The target is a KTSC domain-containing protein from Flavobacteriaceae.

Target sequence: MINILKVICIILMVSCQPNDCEKLPNSFTSYQDGLSTVTNSTFAFIDQVDTSESSWIRGAQYYSCNNDFGFMVLSTDSKKYLHQGIPLSVWKEFKESPSFGSFYNRNIKGRYQLQLN

Starting binder: SARRAAEEFIRALSERKGLSEEEARRIVADIEREARRLKEEAKRRGLSEDEVDDRLARIMVRVLRRHGISSLSKVPSPLRRFHRELMKVIMA

The predicted pose of the binder on its target:
């Protein structure tokens, strides 16, 4: 019993890479490539907010390799929006906003666009 | 309800060091006064729900800052619930 738990822990530790940051491309072949890459990679810093109080935002996550800039994924009922180059300060202000939707529309929407090849 | 969300927010504010319940109630009263003015302006000018939402969020931040509260990390859920309930009142 103890031996099985130790083996499981060792397997998890061996397969746990520090993060995928050195492997990340500078640009992506498509929006869907960007979403898949970001959501399937490990990062140095990952954060999220509780969106239960929002009328239309269903999820928001921040993925960063350097604690200066990061990717943001914003989810609605209909689709996901991916942003690149979001300053950590902007993410922190978003988290503290009385309204995620208002902050997003004012400060993020139409900015921080994904870099495509 | 808006009153219940206001009382929850007052309680959350009152748990902060250096902030009395009386001051927390004054903050909420200031927000409510400005929200009533926003409701009248929205009706007069035909402001969209998005415009009202943004203005109310900015009112709440401004009033909090005026009372010396610049970090909101300790009150985000009660603050957002109060914003949501005030939106229902304004847009009713």

All structures and binding changes here are computed predictions, not measurements.

## Design 1: positions 60 and 80

Q: The binder's Met60 rests on target Pro98. Its Arg80 lies against target Pro98 and Phe100 and hydrogen-bonds to the Lys95 backbone. What affinity change is expected from Met60→Ile with Arg80→Val?

A: A large decrease, with no reliable docking. Valine lacks arginine's reach and hydrogen-bonding tip, a plausible cause, though isoleucine may contribute. The starting binder remains the incumbent, the best so far.

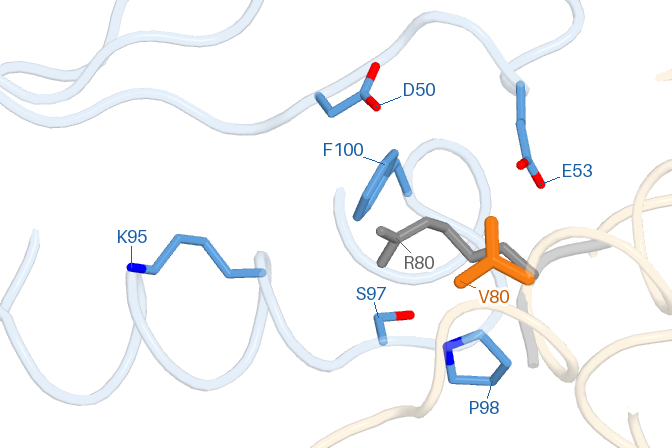
Arg80→Val near target Lys95, Pro98 and Phe100, with the old side chain gray, the new one orange and target residues blue. Only one of the repeated predictions is pictured each time, with dashes for its possible hydrogen bonds; the text goes by what most predictions agree on, which may be fewer bonds.

## Design 2: positions 79 and 83

Q: In binder helix 4, Leu79 and His83 both touch target Pro98, and His83 also meets Ser99. True or false: Leu79→Ile with His83→Val leaves predicted binding about equal?

A: False; it is predicted to be far weaker, and the binder's placement becomes uncertain. Both newcomers branch close to the backbone, which may spoil the fit around the proline.

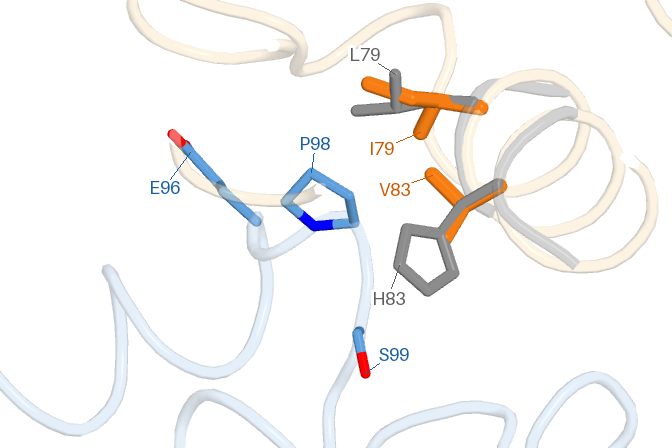
Leu79→Ile and His83→Val, overlaid on the incumbent's pose, near target Glu96, Pro98 and Ser99.

## Design 3: positions 39 and 58

Q: Binder Lys39 makes no lasting target contact, while Arg58, in helix 3, presses against target Arg106, positive beside positive. After Lys39→Arg and Arg58→Gln, how well should it bind?

A: Better, the prediction says, making this the new incumbent. Arg39 stays out of the interface, and Gln58 still touches target Arg106, so relief of repulsion is the likely gain. Binder Asp54 now also packs against Arg106 and rearranges its hydrogen bonding to target Ser102, which binder Asp53 releases.

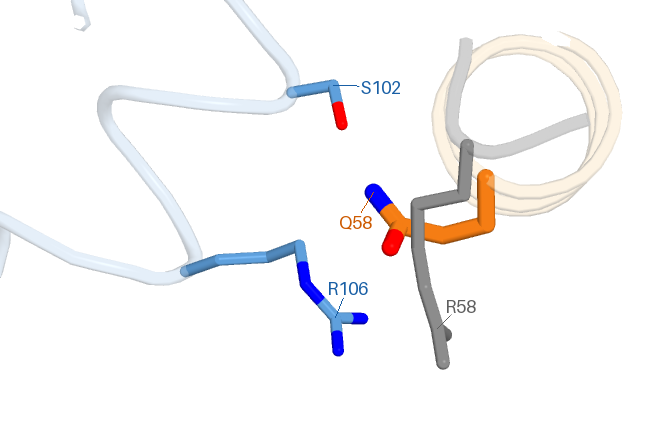
Arg58→Gln beside target Ser102 and Arg106.

## Design 4: positions 49 and 72

Q: Binder Glu49 has no regular target partner, and the loop residue Leu72 only grazes target Glu96 and Pro98. What is the expected affinity change for Glu49→Lys with Leu72→Phe?

A: None to speak of, so neither is kept. Lys49 brushes target Ser55, while Phe72 lies against Glu96 and gains a backbone hydrogen bond with it. The added contacts bring no clear net benefit.

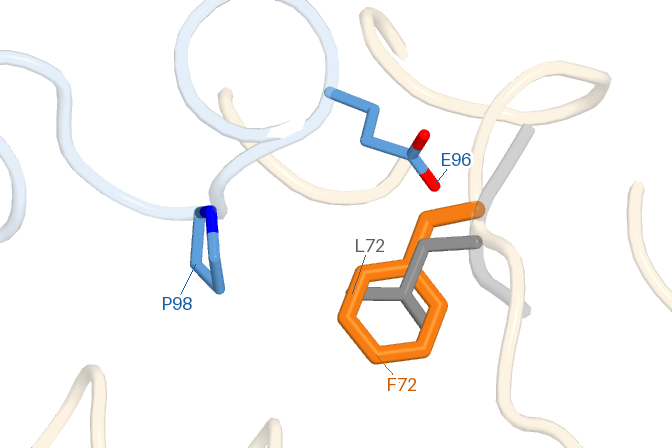
Leu72→Phe beside target Glu96 and Pro98.

## Design 5: positions 54 and 80

Q: Binder Asp54 hydrogen-bonds to target Ser102 and forms a salt bridge with Arg106. Binder Arg80 now bonds to the target backbone at both Lys95 and Ser97. True or false: Asp54→Val with Arg80→Glu binds about like the incumbent?

A: False; modelled binding is much worse, with no trustworthy pose. Valine cannot form a salt bridge, and glutamate cannot donate hydrogen bonds to backbone carbonyls. Either loss might suffice.

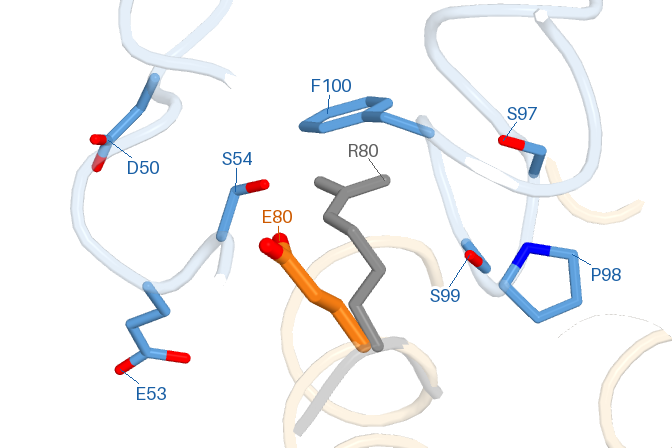
Arg80→Glu, overlaid on the incumbent's pose, near target Asp50, Glu53, Ser97, Pro98 and Phe100.

## Design 6: positions 79 and 83

Q: Binder Leu79 and His83 both cover target Pro98. After Leu79→Asn and His83→Phe, how well should the binder hold?

A: Far less well, by prediction, and it finds no dependable position. Asparagine puts a polar amide against a nonpolar ring, while phenylalanine is bulkier than histidine. Together with design 2, this suggests a demanding fit, without showing which position matters more.

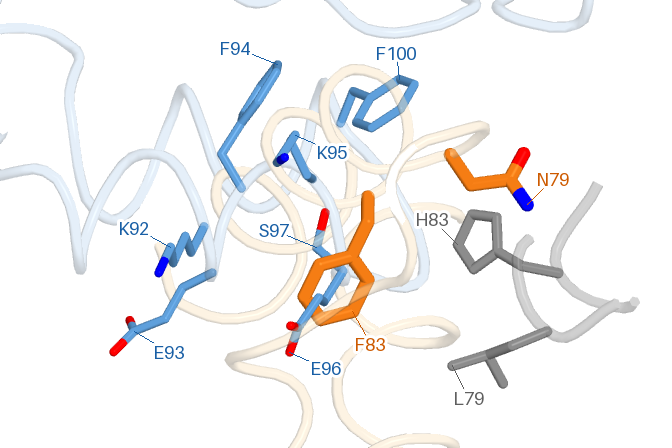
Leu79→Asn and His83→Phe, overlaid on the incumbent's pose, near target Lys95, Glu96, Ser97 and Phe100.

## Design 7: positions 54 and 58

Q: Binder Asp54 pairs with the charge of target Arg106, and Gln58 rests against the same residue. What affinity change is expected from Asp54→Ser with Gln58→Glu?

A: A large decrease. Glu58 takes over the salt bridge, and Ser54 makes a backbone hydrogen bond with target Ser102. An acid one helical turn away apparently cannot replace Asp54.

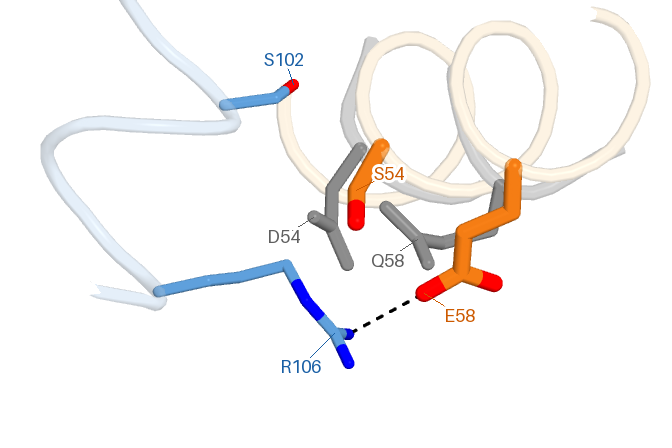
Asp54→Ser and Gln58→Glu beside target Ser102 and Arg106.

## Design 8: positions 53 and 84

Q: Binder Asp53 hydrogen-bonds to target Ser99, and binder Arg84 leans on target Glu53. True or false: Asp53→His with Arg84→Gln leaves predicted binding about equal?

A: False; it is predicted to fall steeply, and the docking is doubtful. A histidine ring may be unable to reproduce aspartate's compact bond to the serine, although Gln84 could share responsibility.

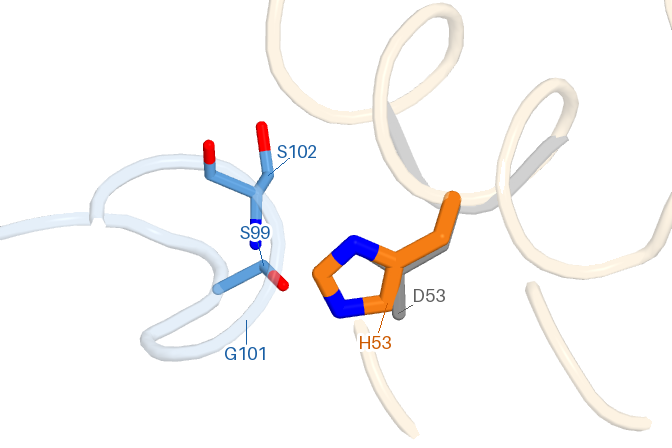
Asp53→His, overlaid on the incumbent's pose, near target Ser99, Gly101 and Ser102.

## Design 9: positions 54 and 84

Q: Binder Asp54 links target Ser102 and Arg106, while binder Arg84 touches target Glu53. After Asp54→Glu and Arg84→Val, how well should it bind?

A: Much less well, according to the prediction. Glu54 keeps the salt bridge but loses the Ser102 hydrogen bond, binder Gln58 parts from Arg106, and Val84 scarcely reaches target Glu53. Length may matter at 54 as well as charge.

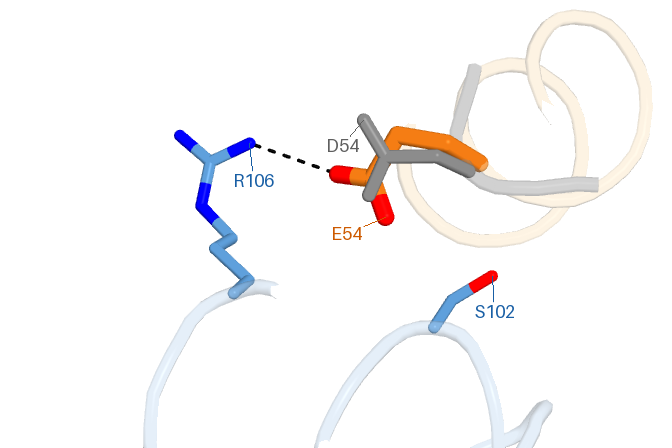
Asp54→Glu beside target Ser102 and Arg106.

## Design 10: positions 54 and 58

Q: Binder Asp54 and Gln58 both contact target Arg106. What is the expected affinity change for Asp54→Ser with Gln58→Lys?

A: A large decrease. Ser54 only skims target Ser102 and Arg106, and Lys58 brings a positive charge close to that arginine. Attraction has probably given way to repulsion.

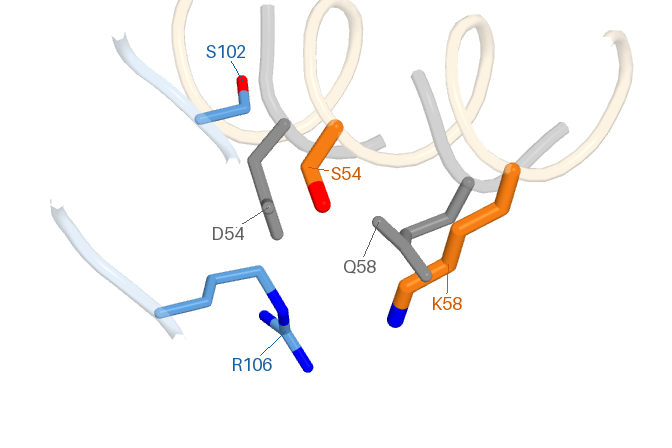
Asp54→Ser and Gln58→Lys beside target Ser102 and Arg106.

## Design 11: positions 53 and 73

Q: Binder Asp53 bonds to target Ser99, and the loop residue Ser73 lightly touches target Glu96. True or false: Asp53→Thr with Ser73→Tyr binds about like the incumbent?

A: False; computed binding is far poorer, and no convincing complex emerges. Threonine may be a poor stand-in for the carboxylate, or tyrosine may crowd the loop.

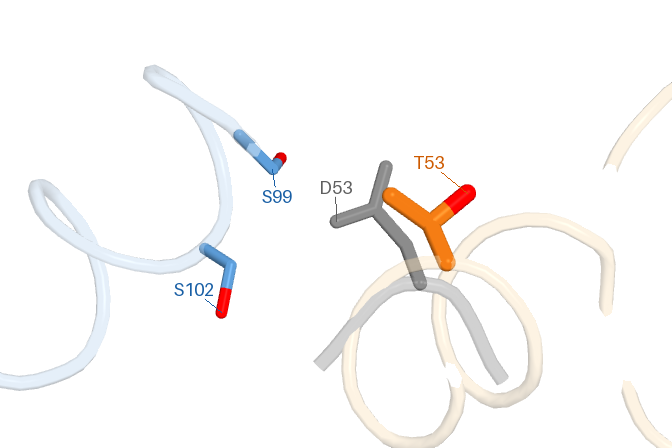
Asp53→Thr near target Ser99 and Ser102.

## Design 12: positions 53 and 84

Q: Binder Asp53 faces target Ser99, and binder Arg84 packs against target Glu53. After Asp53→Glu and Arg84→His, how well should it bind?

A: Less well, by prediction. Yet the binder's new Glu53 hydrogen-bonds to target Ser55 and Ser99, and His84 bonds to the backbone of target Glu53. These contacts do not explain the decline, though keeping an acid at 53 may be why it is milder than in designs 8 and 11.

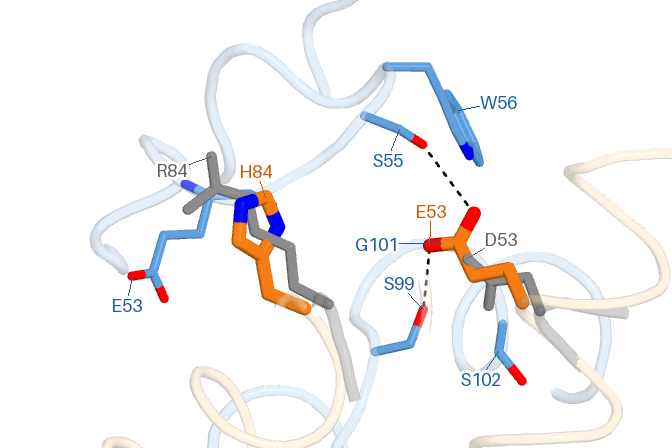
Asp53→Glu and Arg84→His near target Glu53, Ser55, Ser99 and Ser102.

## Design 13: positions 61 and 72

Q: Binder Val61, in helix 3, sits on target Pro98, and Leu72 grazes Glu96 and Pro98. What affinity change is expected from Val61→Ile with Leu72→Phe?

A: An increase, and both substitutions join the incumbent. Ile61 and Phe72 each pack against target Pro98, and Phe72 adds a backbone hydrogen bond with Glu96, while binder Ala57 loses touch with the proline. Larger nonpolar groups probably enclose it better. Since design 4 also had Phe72 and gained nothing overall, Ile61 or the pairing may matter.

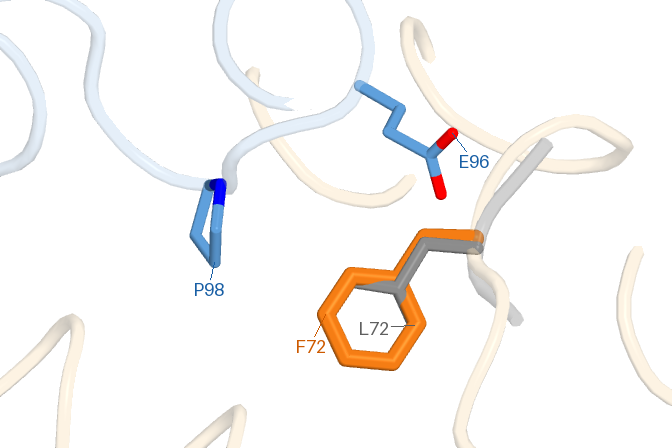
Leu72→Phe beside target Glu96 and Pro98.

## Design 14: positions 76 and 84

Q: In binder helix 4, Pro76 just reaches target Lys95 and Glu96, and Arg84 lies against target Glu53. True or false: Pro76→Ala with Arg84→Ala leaves predicted binding about equal?

A: False; it is predicted to improve, and this becomes the incumbent. Ala76 settles against target Glu96, and Ala84 still touches Glu53. Alanine suits helices and may let this one sit closer, though neither substitution is tested alone. Arg84 appears dispensable, which shifts suspicion toward the other substitutions in designs 8, 9 and 12.

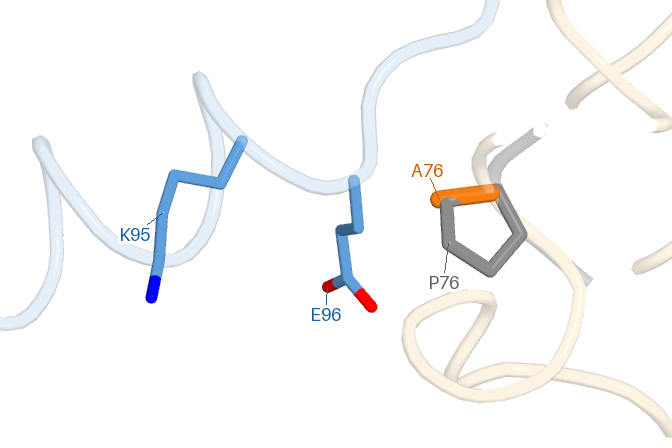
Pro76→Ala beside target Lys95 and Glu96.

## Design 15: positions 12 and 58

Q: Binder Ala12, in helix 1, has no stable target contact, and Gln58 touches target Arg106. After Ala12→Ser and Gln58→Lys, how well should it bind?

A: Less well, the prediction says. Ser12 remains off the interface. Lys58 meets target Arg106, but binder Asp54 no longer packs against it. As with the original Arg58, a positive charge here seems unwelcome.

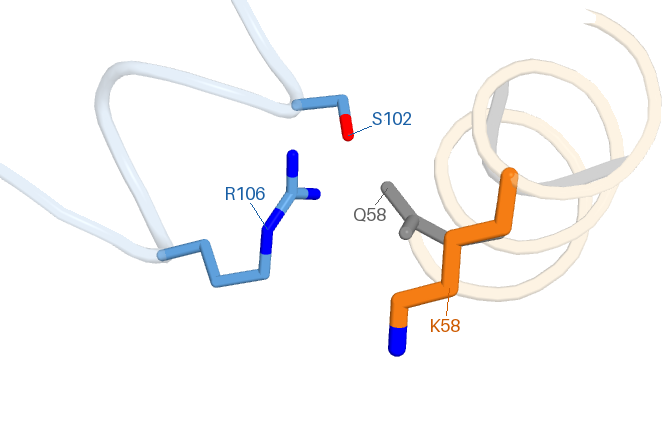
Gln58→Lys beside target Ser102 and Arg106.

## Design 16: positions 79 and 80

Q: Binder Leu79 covers target Pro98, while Arg80 spans Pro98 and Phe100 and bonds to the nearby backbone. What is the expected affinity change for Leu79→Ala with Arg80→Leu?

A: A large decrease. Ala79 hardly reaches the proline, and Leu80 contacts target Glu53 and Phe100 without the hydrogen bonds. Binder Ile61 leaves Pro98, Phe72 shifts from Glu96 onto it, and binder Glu85 nears the like-charged target Glu53. The interface seems to slip without the original pair.

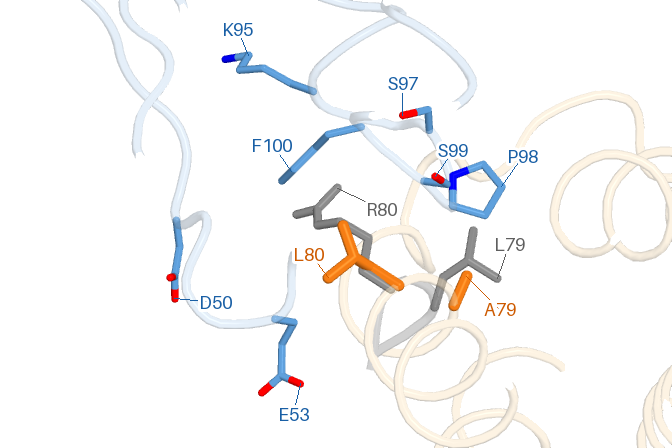
Leu79→Ala and Arg80→Leu near target Glu53, Lys95, Ser97, Pro98 and Phe100.

## Design 17: positions 80 and 81

Q: Binder Arg80 bonds to the backbone of target Lys95 and Ser97, and Arg81 rests on target Glu53. True or false: Arg80→Val with Arg81→Asn binds about like the incumbent?

A: False; predicted binding is much weaker. Val80 still touches target Pro98 and Phe100, and Asn81 touches Glu53, but the hydrogen bonds vanish and binder Glu85 approaches that acidic residue. Packing alone seems unable to replace the arginines.

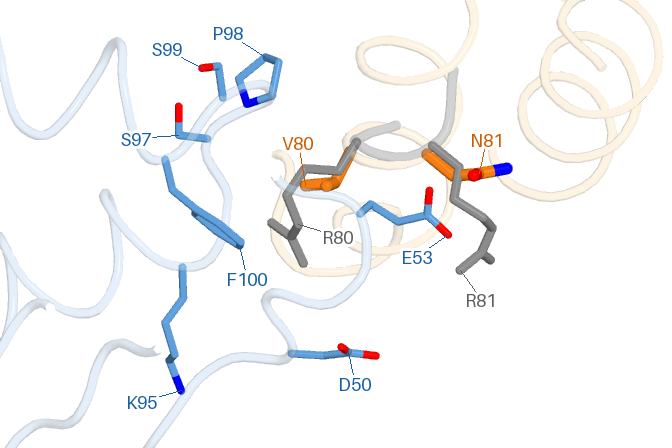
Arg80→Val and Arg81→Asn near target Glu53, Lys95, Ser97, Pro98 and Phe100.

## What the target wants

Design 14 is the best overall, with a confidently modelled interface and predicted binding far better than the start. It carries Lys39→Arg, Arg58→Gln, Val61→Ile, Leu72→Phe, Pro76→Ala and Arg84→Ala.

Final binder: SARRAAEEFIRALSERKGLSEEEARRIVADIEREARRLREEAKRRGLSEDEVDDRLAQIMIRVLRRHGISSFSKVASPLRRFHAELMKVIMA

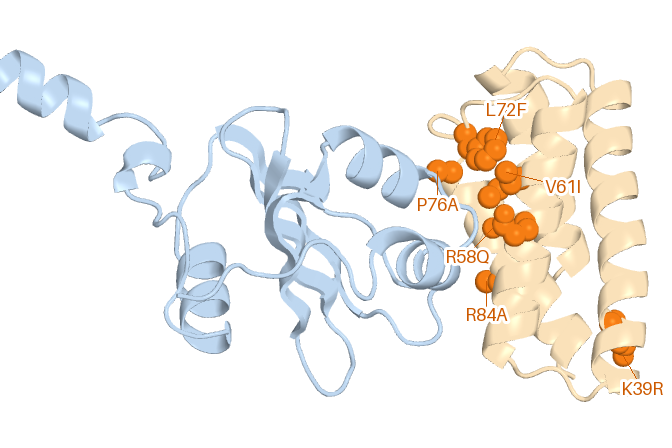
The final complex, with the target pale blue, the binder pale orange and side chains that differ from the start as orange spheres.

The predictions favor surrounding target Pro98 with the binder's nonpolar Met60, Ile61 and Leu79, plus the ring of His83. They favor Arg80, which combines packing there with hydrogen bonds to the target backbone. They prefer short acids at binder positions 53 and 54, facing target Ser99, Ser102 and Arg106, with neutral Gln58 alongside. At the edges, binder Phe72, Ser73 and Ala76 meet target Glu96, while Arg81 and Ala84 meet target Glu53.

Substitutions always come in pairs here, so individual roles remain inferences. Still, the predictions argue against positive charge at binder position 58, replacing Asp53, Asp54 or Arg80, and reshaping Leu79 and His83.